The target is a NIPSNAP domain-containing protein from Streptomyces, and the sequence here may be a single domain of it. Its binding site is mostly helical, with a few loop residues.

Target sequence: MITEYRRYRCAPDDAPDLEHRFRHLAAPLFAAHGFRVAGAWTPARTGAAGDFLYAVHWSDTQAMAEGWQRFRDDPAWQRGRRHPRYERLRPEITSTAWRPADFLGPAGRR

The binder is a nanobody (VHH), which starts as: QVQLVETGGGLVQPGGSLRLSCTASGFTFSSSYMTWYRQAPGKQRELVAVIYADGSKANYTDSVRGRFTISRDNTKNMVYLQMNSLKPEDTAVYYCNVVGSESWGQGTQVTVSS

The predicted pose of the binder on its target:
């Protein structure tokens, strides 16, 4: 099992539309595709609009690549992201994938 | 404008069943993924189930998998939630929605109580 962390950053003026796209379009489509979303976070400081992080659990790196391919190819995602509210969004996205470590005890059963 | 009307809620004992219905209008229903959400008192609204536009595939949150079934009738612009083996923790207001919409109906109350 691996955990993928995805961090999105955009201009503060774009933040409401990016969050709206995530809430109303991306998240329900993640569920439709069976993505195991572990959580989502914003920075703990004030004034950090346009910055958030979320995590997805995958069985391995091949499942991750195939999962994202299915999601990107979904016509509902492709049509939805071209909605006038979202079409200009160009967030900076970083993705890193991590294996469980045993530093805090046995790697969790999943 | 997206309009959603939920019906079929009620009071039921643990182990019982209910079938929720949703009438949808204001969008092209047959090309849209549909969802059910629920909101328990004091909690945030959570996704329960999602169904593909053609009805070919559905997915569920883990707490309802195997007990709830989402379905749709594209000739009637209706989406349904069959809820079996109901538990007290299923008590909530249930809402349907279309993926991509921020509009919500009034919802329908489901209360599971002995």
């Amino acid at each position: 099992m691996i955990t993928e962390y995805r961090r999105y950053r955009c201009a503060p003026d774009d933040a409401p539309d990016l969050e709206h796209r995530f809430r109303h379009l991306a998240a329900p489509l993640f569920a439709a595709h069976g993505f195991r979303v572990a959580g989502a976070w914003t920075p703990a400081r004030t004034g950090a609009a346009g910055d958030f992080l979320y995590a997805v659990h995958w069985s391995d790196t091949q499942a991750m690549a195939e999962g994202w391919q299915r999601f990107r190819d979904d016509p509902a995602w492709q049509r939805g992201r071209r909605h006038p509210r979202y079409e200009r969004l160009r967030p900076e996205i970083t993705s890193t994938a991590w294996r469980p470590a045993d530093f805090l005890g046995p790697a969790g059963r999943r | 404008q997206v309009q959603l009307v939920e019906t079929g809620g009620g009071l039921v004992q643990p182990g019982g069943s209910l079938r929720l219905s949703c009438t949808a209008s204001g969008f092209t229903f047959s090309s849209s993924y549909m969802t059910w959400y629920r909101q328990a008192p004091g909690k945030q609204r959570e996704l329960v189930a999602v169904i593909y536009a053609d009805g070919s595939k559905a997915n569920y949150t883990d707490s309802v998998r195997g007990r709830f079934t989402i379905s749709r009738d594209n000739t009637k612009n209706m989406v349904y939630l069959q809820m079996n083996s109901l538990k007290p923790e299923d008590t909530a207001v249930y809402y349907c929605n279309v993926v991509g919409s921020e509009s919500w109906g009034q919802g329908t109350q489901v209360t599971v109580s002995s």

On the target, L25, P28, L29, A31 and A32 form a nonpolar patch. The site also includes the histidines H20, H24 and H33, the acidic D74, the arginines R23, R79 and R85, and the small G34 and A76.

All structures and binding changes here are computed, not measured. Each candidate makes one substitution in the parent, meaning the best design so far, and is compared with it.

N59Y changes a CDR2 asparagine that hydrogen bonds to the backbone of target A31. The predicted binding outcome, relative to the parent, is a loss. Y59 rests against A31 without that bond, and binder V50 loses its own contact with A31. The ring's packing probably does not repay what is given up.

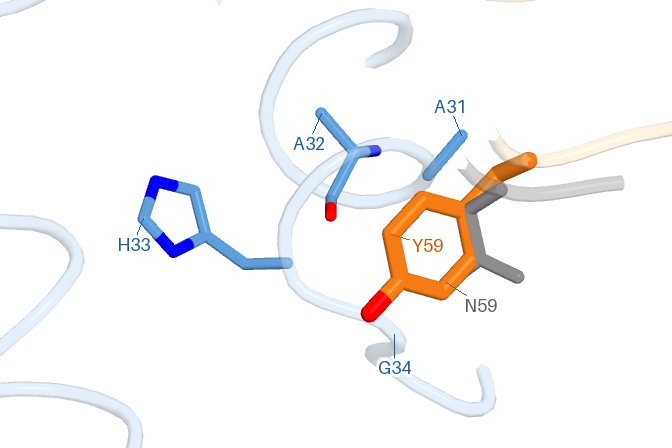
N59Y beside target A31, A32, H33 and G34, with the old side chain in gray, the new one in orange and target residues in blue. Only one of the repeated predictions is pictured each time, with dashes for its possible hydrogen bonds; the description keeps to bonds found in a majority of the models.

G100S adds a side chain to a CDR3 glycine that shares a backbone-to-backbone hydrogen bond with target H24. It is expected to weaken binding greatly. S100 keeps the bond and adds contact with target L25, so the contacts do not explain the loss. The loop may need a backbone shape that glycine adopts most easily.

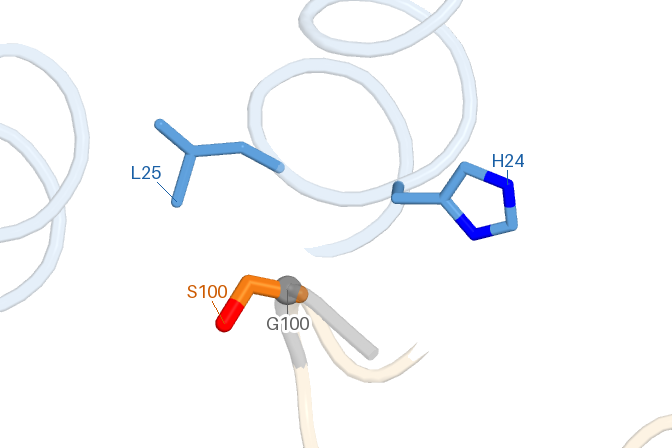
G100S with target H24 and L25.

T35N replaces a CDR1 threonine that only grazes target P28. Scoring it suggests much poorer binding to the target. N35 has the same marginal contact, leaving no obvious cause at the interface. One possibility is that the branched threonine supports the nanobody's own structure.

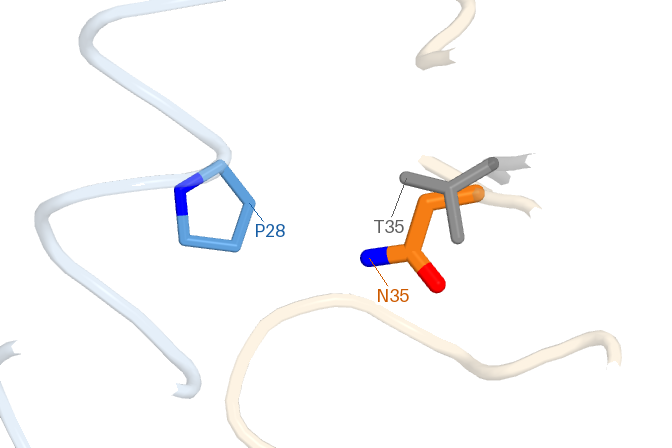
T35N next to target P28.

V99H alters the CDR3 valine that sits against target L25, P28 and L29. The modelled outcome is a large loss of binding. The candidate cannot be placed reliably on the target, so its contacts are unknown. A bigger, more polar ring likely fits poorly on this nonpolar patch.

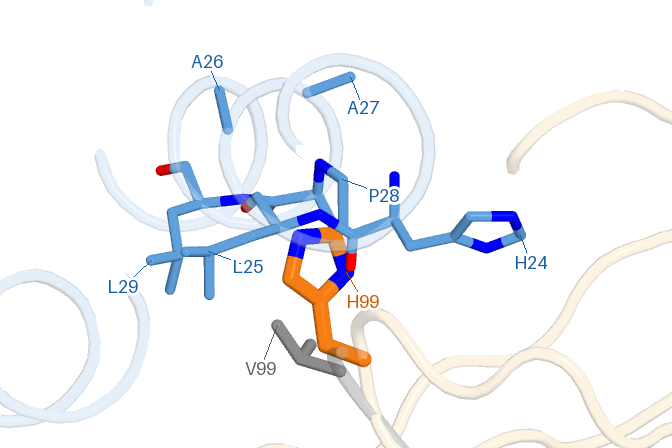
V99H laid onto the parent's pose, with target residues H24 through L29.

S31Y changes a CDR1 serine whose backbone hydrogen bonds to target R79. The substitution is expected to weaken binding. Y31 retains the backbone bond and its ring finds no new partner. The added bulk seems to buy nothing, though the contacts do not show why it hurts.

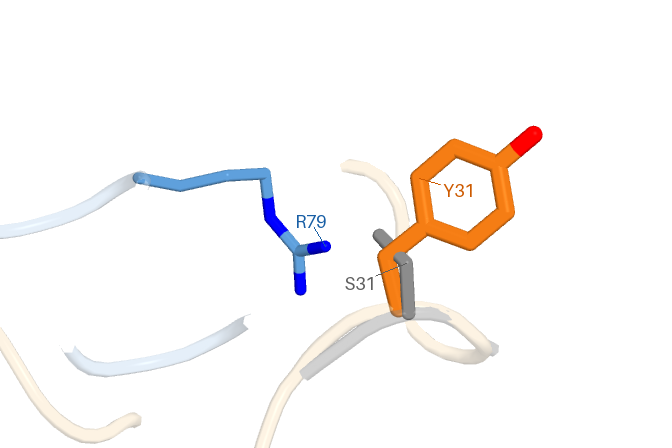
S31Y alongside target R79.

N59G removes the side chain that bonds to the backbone of target A31. Scoring suggests far poorer binding. G59 only brushes target A31 and A32, and contacts shift elsewhere. Binder Y37 gains a hydrogen bond to the backbone of target R23, and binder L47 and V50 meet target P28. Meanwhile, binder V99 leaves target P28 and L29, and binder E102 loses its hydrogen bond to target H20. Taken with N59Y, this suggests that the asparagine's bond helps seat the nanobody.

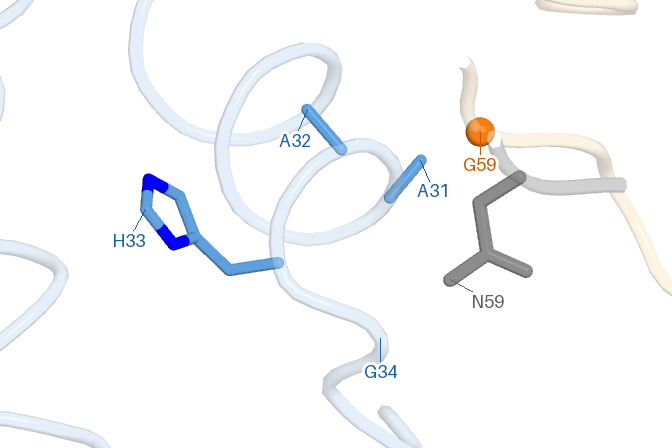
N59G with target A31, A32, H33 and G34.

V50N puts an amide in place of the CDR2 valine lying against target A31 and A32. Against the parent, the predicted outcome is a heavy loss. No dependable binding geometry emerges. Alanine methyl groups offer no hydrogen bonds, so burying an amide there is probably costly.

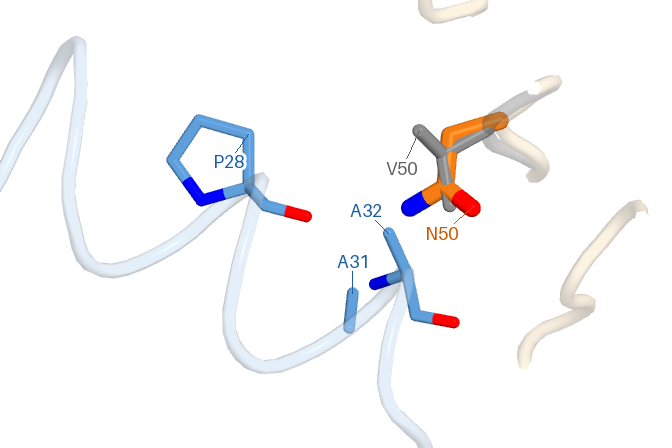
V50N overlaid on the parent's pose, near target P28, A31 and A32.

V50S gives the same position, in contact with target A31 and A32, a small hydroxyl side chain. It is expected to weaken binding sharply, and the placement of the nanobody is again uncertain. Two polar replacements of different sizes fare alike, which points to a need for valine's nonpolar surface.

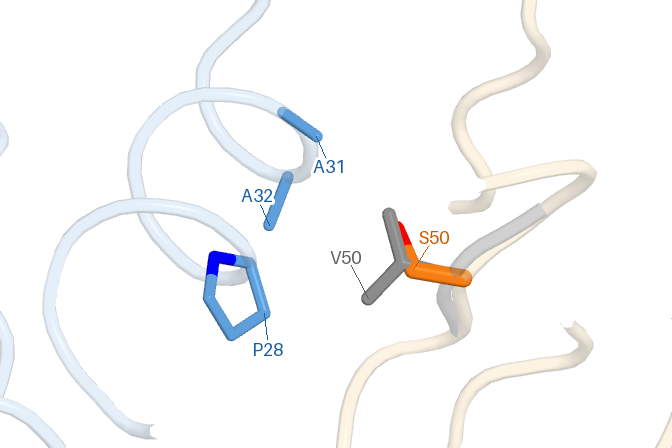
V50S overlaid on the parent's pose, near target P28, A31 and A32.

Y33T shortens a CDR1 tyrosine that touches target L29, A32 and A76 and hydrogen bonds to target D74. Scoring suggests much poorer binding, with no trustworthy model of the complex. Threonine has a hydroxyl, but probably lacks the reach to serve D74 or cover the nonpolar residues.

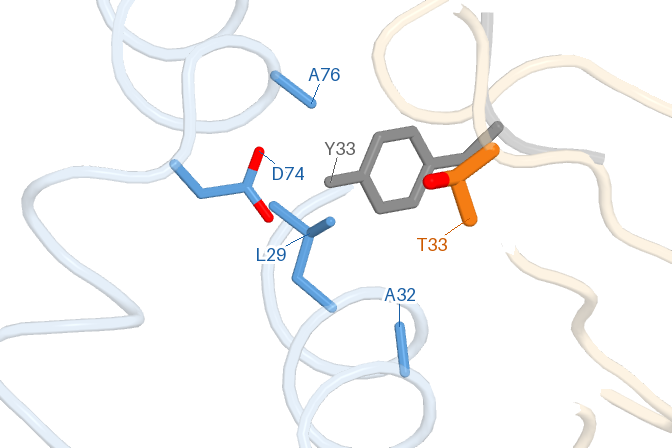
Y33T among target L29, A32, D74 and A76.

Y33G removes that tyrosine side chain altogether, both the packing ring and the hydroxyl that bonds to target D74. The computed binding outcome is a large loss. The candidate has no well-defined position on the target, plausibly because glycine leaves the ring's space empty.

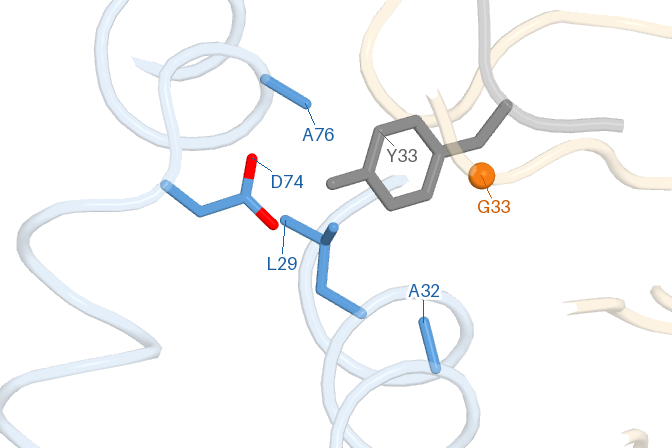
Y33G among target L29, A32, D74 and A76.

T35D introduces a negative charge where threonine lightly touches target P28. It is expected to weaken binding severely, and the bound arrangement is unresolved. A partly buried charge could contribute, but neutral asparagine also fares badly, so losing threonine's shape may be the shared cause.

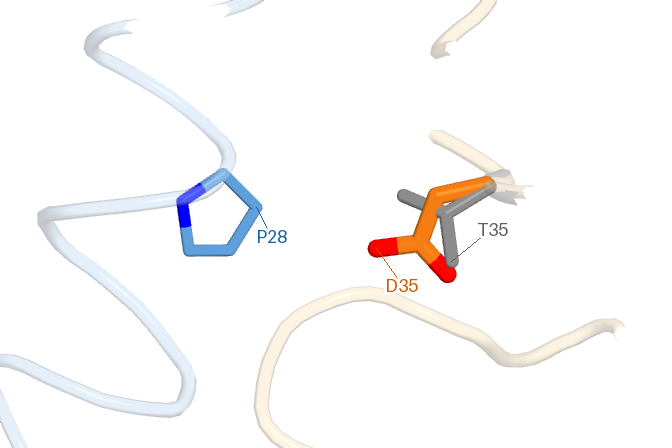
T35D laid onto the parent's pose, beside target P28.

Y33I offers a branched hydrocarbon in place of the tyrosine that meets target L29, A32, A76 and D74. Scoring suggests far poorer binding, and gives no reliable contacts to inspect. Nonpolar character alone appears insufficient. All three replacements are consistent with a need for the ring's reach, its hydroxyl, or both.

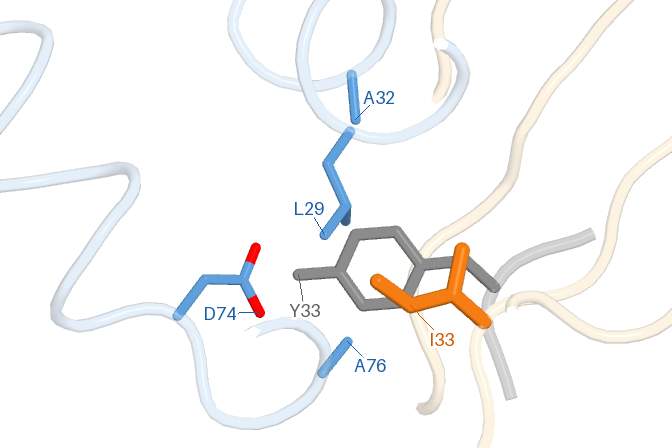
Y33I among target L29, A32, D74 and A76.

Y52W enlarges a CDR2 aromatic residue that leans on target A32. The predicted binding outcome, compared with the still unchanged starting design, is a gain. W52 keeps that contact, extends to target H33 and hydrogen bonds to the backbone of A32. The indole likely helps by combining a broader face with an NH donor. This candidate becomes the parent.

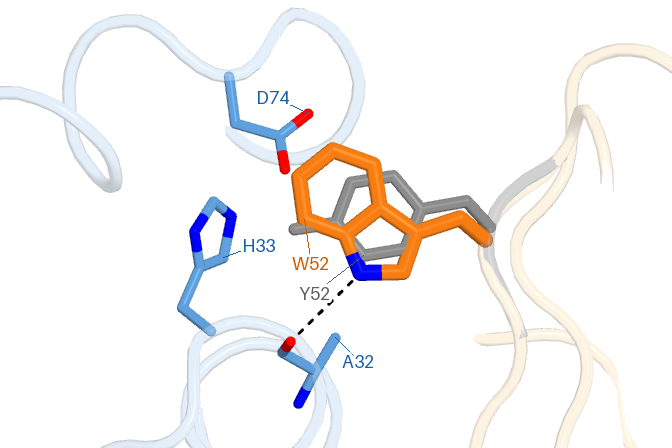
Y52W with target A32, H33 and D74.

E102K reverses the charge of a CDR3 glutamate. In the new parent, that residue touches and hydrogen bonds to target H20 and forms a salt bridge with target R85. The substitution is expected to weaken binding greatly. K102 still touches H20, but loses the hydrogen bond and puts a positive charge near R85. Exchanging attraction for repulsion is a likely cause.

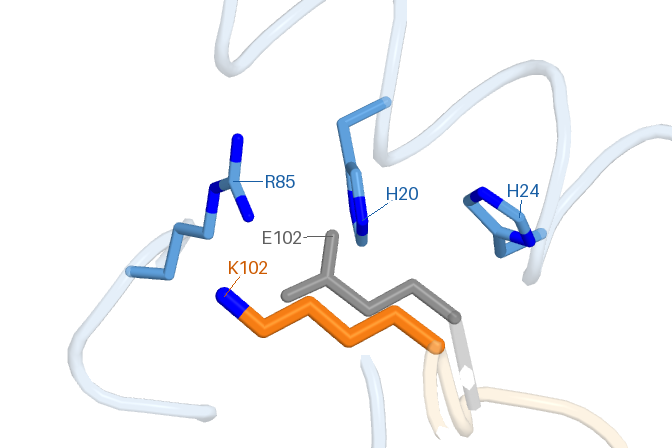
E102K with target H20, H24 and R85.

G100R places a long, charged side chain on the glycine whose backbone pairs with that of target H24. Scoring suggests much poorer binding, and the nanobody finds no convincing placement. Since even serine is poorly tolerated, the position may depend on glycine's flexibility or small size.

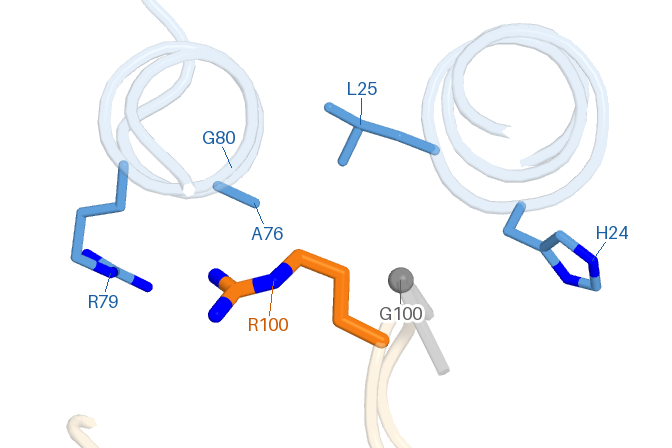
G100R with target H24, L25, A76, R79 and G80.

S31F brings a phenyl ring to the serine that bonds through its backbone to target R79. Relative to the parent, the modelled outcome is a loss. F31 preserves the bond and adds nothing, as with tyrosine. The contacts leave the penalty unexplained, although an aromatic ring without a packing partner may be unfavorable.

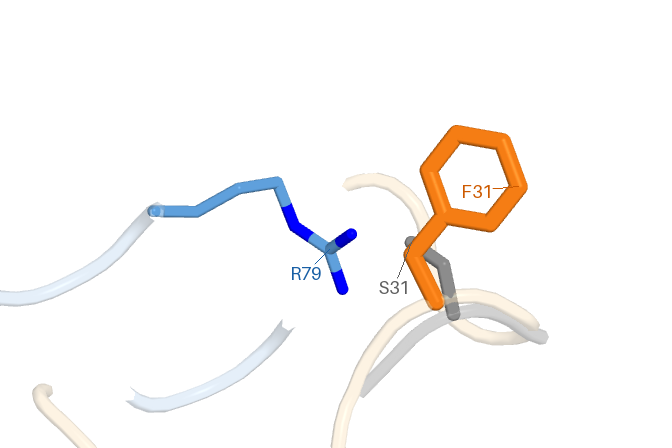
S31F alongside target R79.

E102D trims one methylene from the glutamate that engages target H20 and pairs with target R85. It is expected to improve binding. D102 keeps both the hydrogen bond and the packing with H20 and also contacts target H24, but makes no salt bridge with R85. The shorter acid may fit the two histidines better, and the bridge itself appears dispensable. This substitution is carried forward.

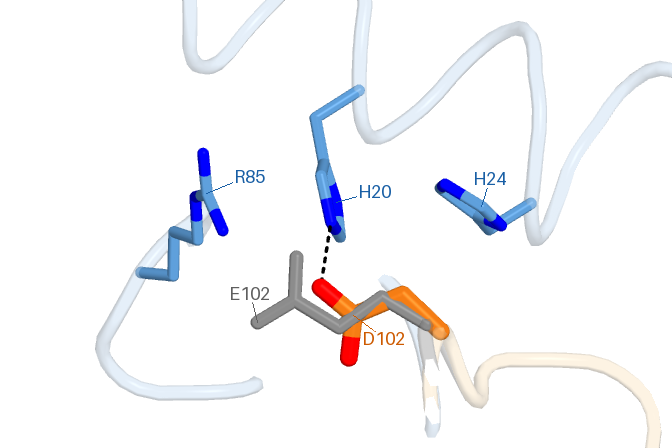
E102D with target H20, H24 and R85.

The best design overall combines Y52W and E102D. It is predicted to bind far better than the starting nanobody, and its interface is modelled with confidence.

Final sequence: QVQLVETGGGLVQPGGSLRLSCTASGFTFSSSYMTWYRQAPGKQRELVAVIWADGSKANYTDSVRGRFTISRDNTKNMVYLQMNSLKPEDTAVYYCNVVGSDSWGQGTQVTVSS

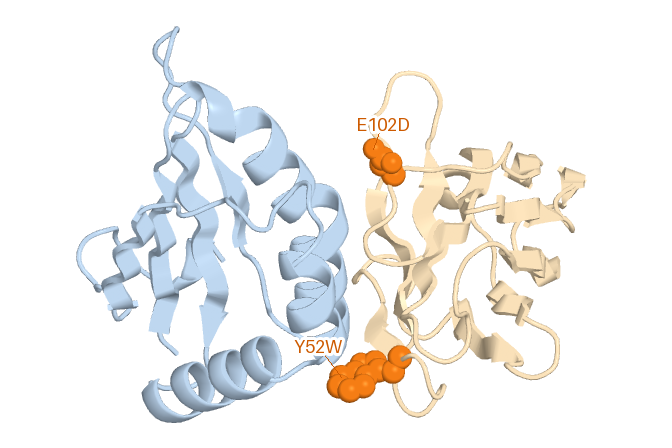
The whole final complex, with the target in pale blue, the binder in pale orange and the substituted side chains W52 and D102 as orange spheres.

For this target, the predictions favor a binder that covers the nonpolar patch with compact hydrophobic side chains: V50 on target A31 and A32, and V99 on target L25, P28 and L29. They favor aromatics where a ring can both pack and hydrogen bond, as binder Y33 does with target D74 and binder W52 with target A32. Among the polar contacts, they favor asparagine at binder position 59 for the backbone of target A31, and a short acid at binder position 102 for target H20 and H24. Binder S31 holds target R79 through its backbone, as binder G100 and S101 do target H24.

The predictions argue against polar replacements at binder positions 50 and 99, smaller residues at 33, aromatics at 31 and a positive charge at 102, near target R85. They also favor keeping binder T35 and G100, whose importance seems greater than their contacts alone suggest.